Designing a minibinder against a plant sulfhydryl oxidase

The starting design is a 70-residue minibinder that rests a helix, a loop and a strand against a sulfhydryl oxidase from flowering plants. All structures and binding effects described here are computed, and none has been measured.

Target: MTPPISNPKISSTTREFYGSAGPVTKEGLGRATWTFLHTLAAQYPDNPTRQQKKDVKELMSILSRMYPCKECANHFQEILRSNPVQAGSHAEFSQWLCHVHNTVNRSLNKVVFPCERVDARWGKLECEQRACDVLGSTTSFWK

Starting design: QDYKEDAIGLVKVNLPKVKILSLKEFKDKDGLTAFLFEILYKGKYYDVIIVADPESEQNQGYDFEMIEKN

Predicted complex (target, then binder):
Amino acid sequence: MTPPISNPKISSTTREFYGSAGPVTKEGLGRATWTFLHTLAAQYPDNPTRQQKKDVKELMSILSRMYPCKECANHFQEILRSNPVQAGSHAEFSQWLCHVHNTVNRSLNKVVFPCERVDARWGKLECEQRACDVLGSTTSFWK
Amino acid sequence: QDYKEDAIGLVKVNLPKVKILSLKEFKDKDGLTAFLFEILYKGKYYDVIIVADPESEQNQGYDFEMIEKN
């Protein structure tokens, strides 16, 4: 195994085909959490209100205290202290989140993602009739 | 989603100053889009294989494997 110099770690891509039937793993929880956060950022408005900025910052703070892995939560708190949430626009928040994700991955010896590609990688949640629009989009009536 | 541009970005961001010698796109045995890079990095030659797998836990849906050549 070649030791990575920036330490891009080649990890197993084997998924637990029984993950939904058994207890969640730290890795599965992390993936679900990042999927949630990147989707939230993809839908974050270009011109958020003062309340929307406050809510996103508070969400990150609460997440860092309540995440159900004490070691993970403590690590995320340290990262947030060094990297204050940037919530001034969709672009700013998406970039901030991608860089925080990379900081976490570096600490775990995992490869990092090219953040200029973050908007290409993460889109808004697919929903019929715009029922899933949040944070300032027009809401469609849901059946 | 432009898997090719993402794959190129992955190589460059993780391997600073890499020289990409060749790039081939193919479908792996499971039908997933994959990329084979031949690279020169820190004086050595490697193959890098990146598989676009949206269910991968490795890095935002991409598997990354690096193998030193002879």

The binder's first helix lays L10, V13 and N14 along the target loop from V111 to P114, while its D6 forms a salt bridge with target R117. Binder Y62 and F64 meet the same loop from a strand. In the binder's own loop, N59 hydrogen-bonds to the target backbone, Q60 reaches target H101, R121 and W122, and residues 53 to 57 approach target R15, E27 and R31. Each trial mutates the reference, meaning the best design so far, and is compared with it. Mutations always refer to the binder.

What does K29E do? It ranks worse than the reference. Binder K29 sits in a loop with no steady target contact, yet the glutamate variant cannot be placed confidently on the target. The contacts do not explain this.

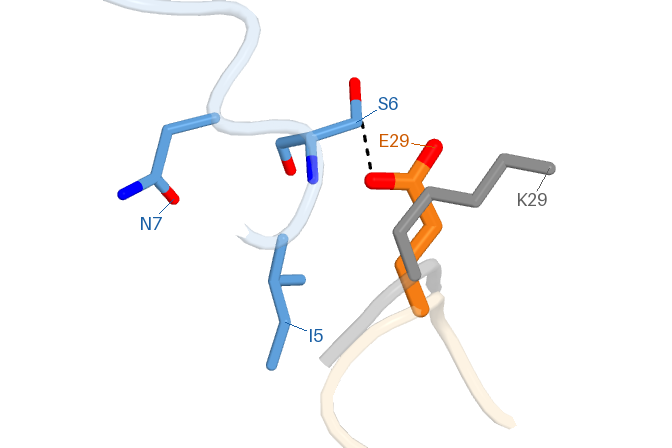
K29E near target I5, S6 and N7, with the old side chain gray, the new one orange and target residues blue. Dashes in these pictures mark polar contacts in a single prediction; some don't hold up in repeat predictions, and the text doesn't count them.

How does N59Y fare? It is predicted to weaken binding. Binder N59 nestles against target V111, V112 and F113 and hydrogen-bonds to the backbone of the valines. Tyrosine yields no reliable pose, perhaps because a bulky ring cannot reproduce the close fit of a small amide.

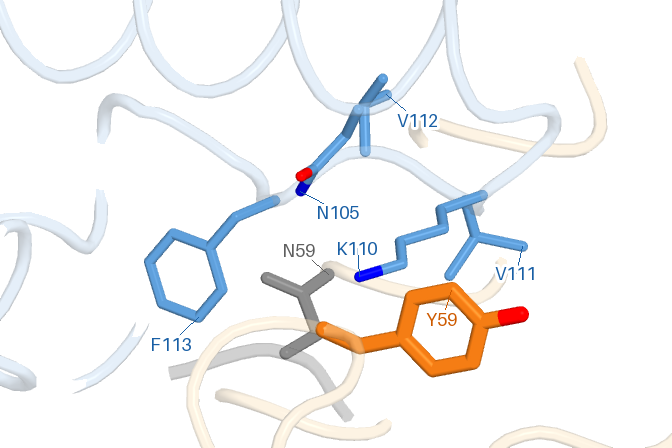
N59Y beside target N105 and K110 to F113.

What about Q1Y+D6W+V13T? This variant ranks far worse, and its placement is uncertain. Binder Q1 only grazes the target, but D6W removes the charge that pairs with target R117, and V13T puts a polar group where valine meets target V112 and P114. Either could be costly.

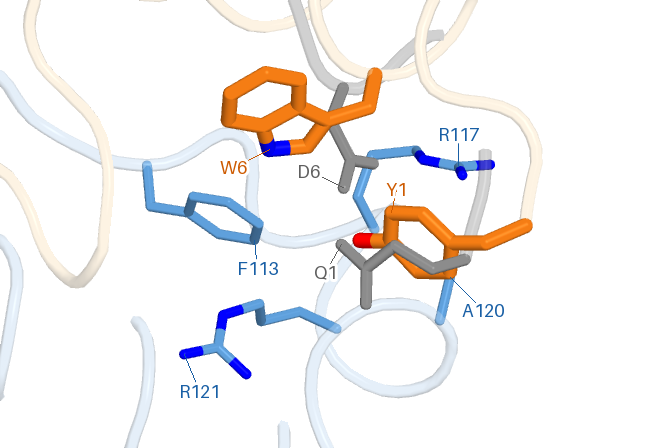
D6W and Q1Y laid onto the reference pose, near target F113, R117, A120 and R121.

What follows from E55K+E57L? The pair underperforms in silico, with no dependable pose. In the reference, these loop glutamates lie against target R15 and against target E27 and R31, respectively. A more positive loop may be less welcome near the arginines, though the mutations are not tested separately.

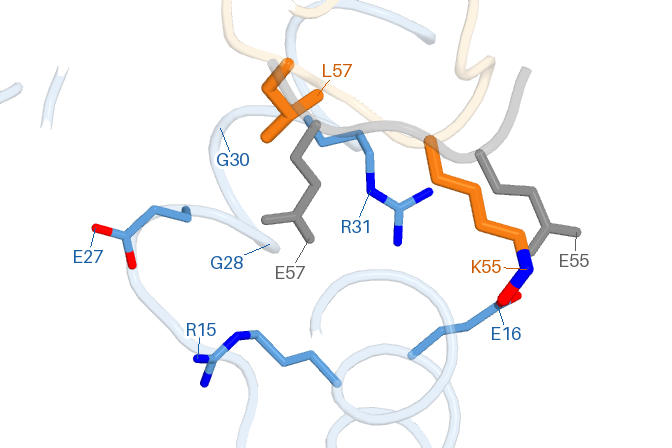
E57L and E55K near target R15, E27 and R31.

Where does L10I+Q58D lead? It is predicted to bind better and becomes the reference. Binder I10 keeps leucine's contacts with target F113 and P114, while D58 forms a salt bridge with target K110, which glutamine only brushed. Binder D6 and N59 gain contacts with target F113, although Q60 loses its hydrogen bond to target H101 and its packing against W122. The new charge pair is a plausible source of the gain, but isoleucine may contribute.

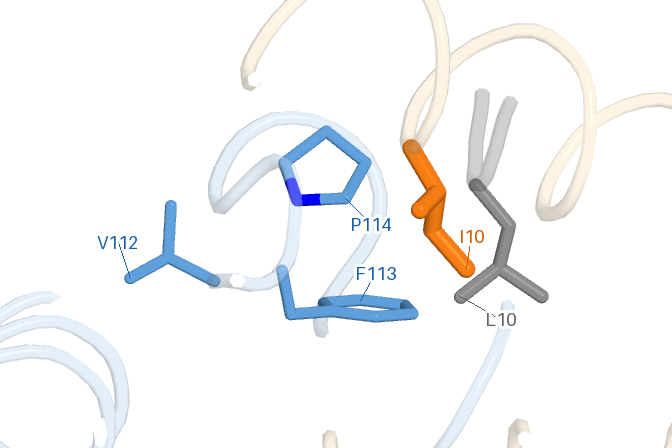
L10I beside target V112, F113 and P114.

And D6L+K24M? These are predicted to be very damaging, and no convincing pose emerges. Binder K24, on a strand, has no lasting target contact. D6 touches target F113 and pairs with R117, so the loss of its negative charge is the likelier cause.

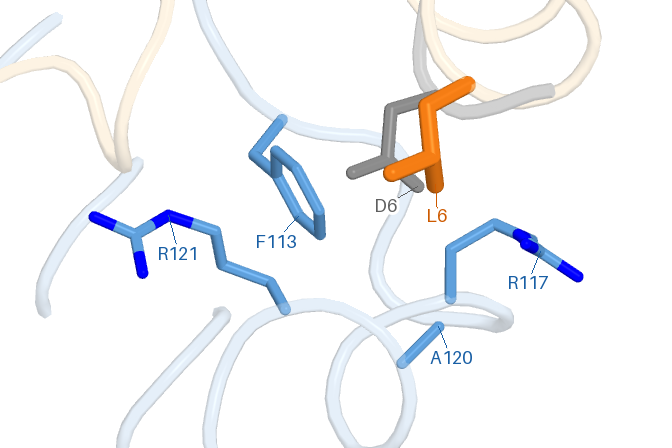
D6L near target F113, R117, A120 and R121.

What is the effect of D28N? It outperforms the reference in silico and is carried forward. Neither aspartate nor asparagine makes steady target contact from this strand position. The mutation removes a negative charge, but the interface offers no explanation for the gain.

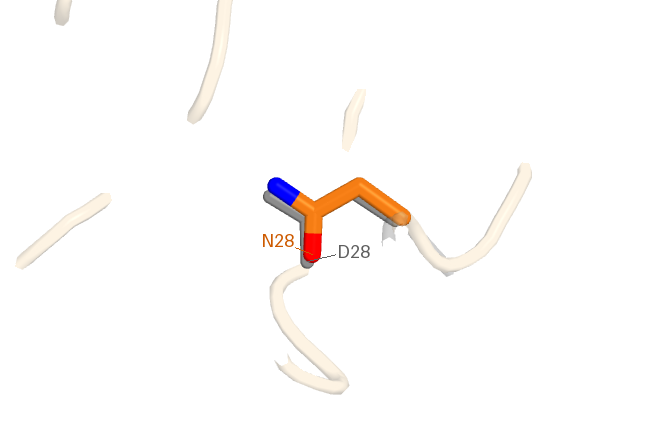
D28N, with no target residue close enough to be drawn.

How does D6L+N14Q+E57D compare? It ranks far worse, without a trustworthy pose. Leucine again cannot pair with target R117. N14Q lengthens a side chain that hydrogen-bonds to the backbone of target V112, and E57D shortens one that reaches target E27 and R31. Even conservative swaps can misplace a polar group, but their share here is unknown.

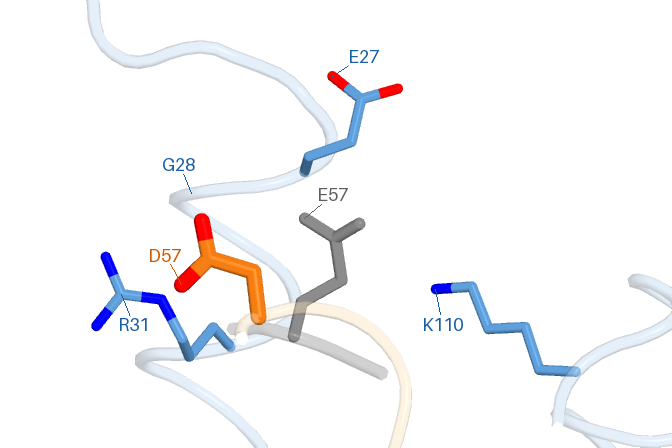
E57D near target E27, G28, R31 and K110.

What comes of D6E+I10R+V13I? Binding is predicted to be much weaker, and the pose is unresolved. All three lie on the binder's first helix. Glutamate keeps the charge facing target R117 but adds length, and isoleucine adds bulk beside target V112 and P114. Arginine brings a charge to the nonpolar contact with target F113 and P114, probably the harshest of these changes.

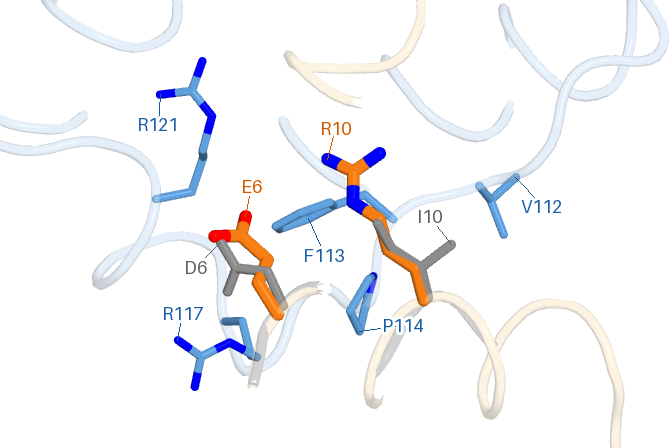
D6E and I10R laid onto the reference pose, near target V112, F113, P114, R117 and R121.

What happens with E57A+D58K? The variant is predicted to bind worse. Binder A57 still touches target R31 but no longer E27. K58 loses the salt bridge and scarcely meets target K110, while neighboring N59 loses its contacts with target V112 and its packing against F113. Facing lysine with lysine may push this binder loop out of position.

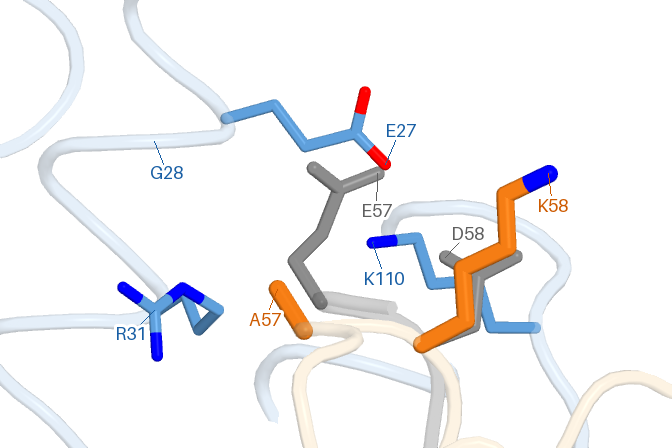
E57A and D58K near target E27, G28, R31 and K110.

How about E5R+D6W+Q60W? It underperforms by a wide margin in silico, and the pose shifts. Binder R5, like the glutamate, only skims target R117, and W6 lies against that arginine with no salt bridge. W60 reaches target H38 and C98 but gives up the hydrogen bond to target W122. Other contacts rearrange, with binder I10 leaving target F113. The added aromatic surface apparently does not make up for what is lost.

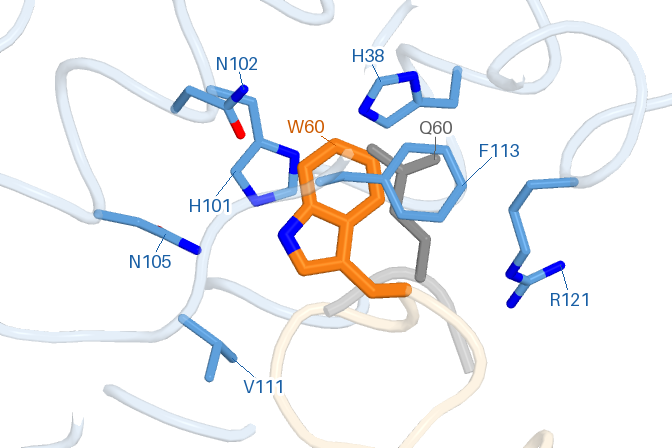
Q60W, with the old binder laid onto the new pose, near target H38, H101, F113 and R121.

What does E5T+D6K bring? It ranks far below the reference and has no well-defined pose. Binder E5 contributes little direct contact, whereas D6K replaces the acidic partner of target R117 with a positive charge. Repulsion is a reasonable inference, although threonine may also suit the helix less well.

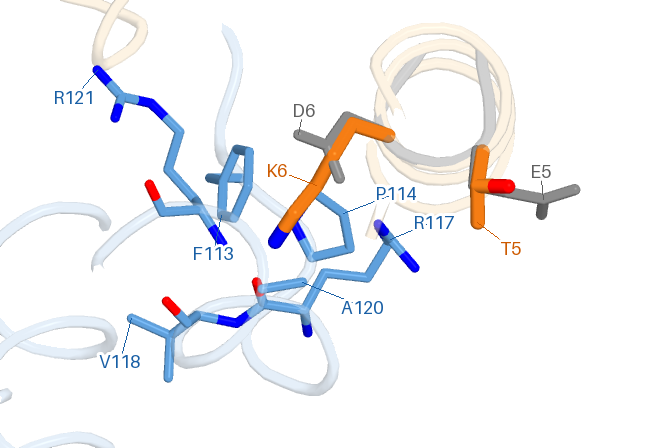
D6K and E5T laid onto the reference pose, near target F113, R117 and R121.

What of E5L+S56A+E57G? It is predicted to strengthen binding greatly and becomes the reference. Binder L5 now rests against target R117, alongside the retained D6 salt bridge. A56, like serine, hardly touches target R31, and G57 gives up the contacts with target E27 and R31, while the backbone of binder P54 gains a hydrogen bond to target R121. Leucine may cover the nonpolar stem of R117, and glycine may let the loop settle differently, but no mutation can be credited alone.

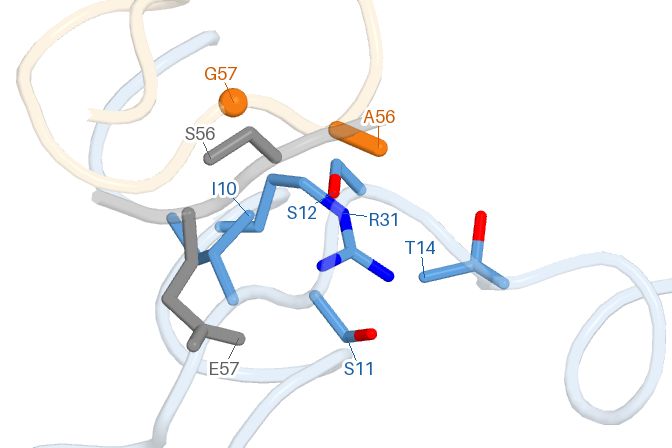
E57G and S56A, with the old binder laid onto the new pose, near target S11, S12, T14 and R31.

How does N14E+D58L perform? It is predicted to bind far worse, with no credible placement on the target. Glutamate lacks the side-chain donor with which binder N14 can bond to the backbone of target V112, and leucine cannot form the salt bridge with target K110. Both losses may matter.

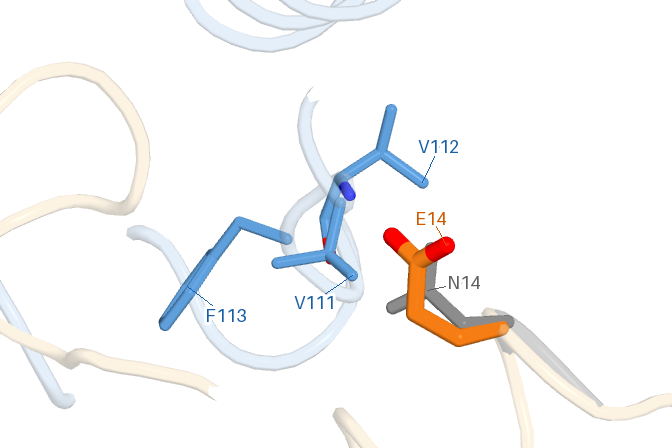
N14E laid onto the reference pose, beside target V111, V112 and F113.

What results from E55N+D58T+F64E? The combination ranks much worse and shifts the pose. Binder position 55 remains marginal. T58 trades target K110 for contact with R31 and hydrogen bonds from its backbone to target H101 and N105. E64 still meets target V111, but sets a charge against a nonpolar side chain. Binder I10 slides from target P114 toward V111, and P54 loses its bond to target R121, suggesting that the new contacts accompany a poorer overall fit.

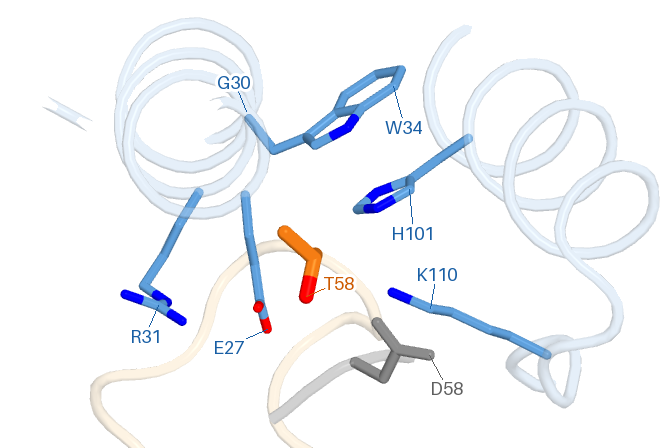
D58T, with the old binder laid onto the new pose, near target R31, W34, H101 and K110.

What about A56S+D58A? It underperforms the reference in silico. Either residue at binder position 56 only brushes target R31, while A58 loses target K110 and merely grazes N105. The missing salt bridge is the clearest structural difference and the likelier explanation.

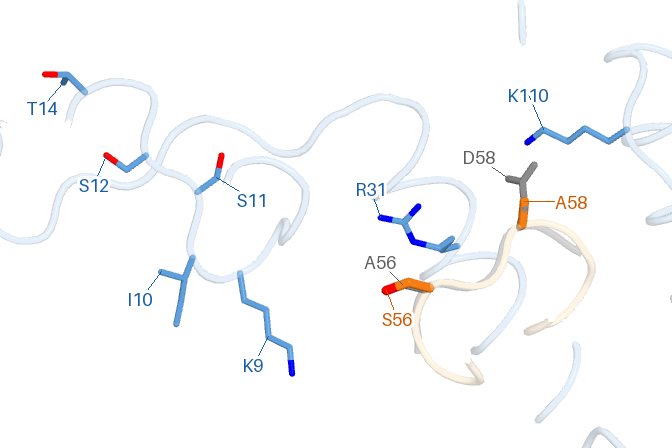
D58A and A56S near target S11, S12, R31 and K110.

The best design overall carries E5L+L10I+D28N+S56A+E57G+Q58D. It ranks far better than the start, and its interface is predicted with confidence.

Final design: QDYKLDAIGIVKVNLPKVKILSLKEFKNKDGLTAFLFEILYKGKYYDVIIVADPEAGDNQGYDFEMIEKN

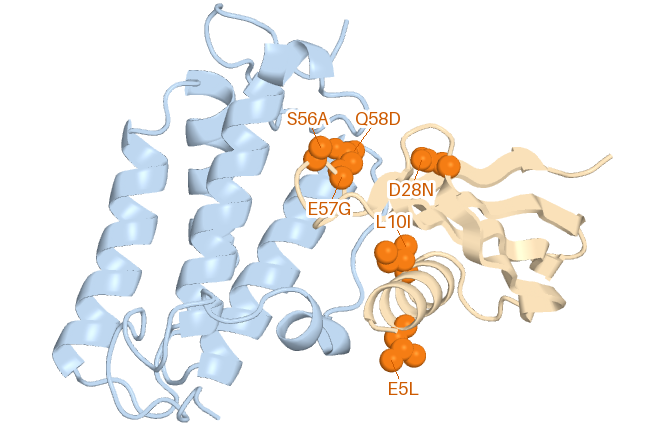
The final complex, with the target pale blue, the binder pale orange and side chains that differ from the start as orange spheres.

The predictions favor a binder that covers the target's V111 to P114 loop with nonpolar side chains, here I10, V13, Y62 and F64, and bonds to its backbone with short amides, N14 and N59. Binder Q60 adds hydrogen bonds to target R121 and W122. On either side, aspartates meet positive target residues: binder D6 pairs with R117, and binder D58 with K110. Every trial that replaces either aspartate ranks worse, although each includes other mutations. Leucine at binder position 5, small residues at 56 and 57, and the distant N28 complete the favored design, while the early contacts with target R15, E27 and R31 appear dispensable.

The same predictions argue against a bulky ring at binder position 59 and, less directly, against positive charges facing target R117 or K110, charges on the nonpolar contacts at binder positions 10 and 64, and extra bulk that costs a salt bridge or hydrogen bond.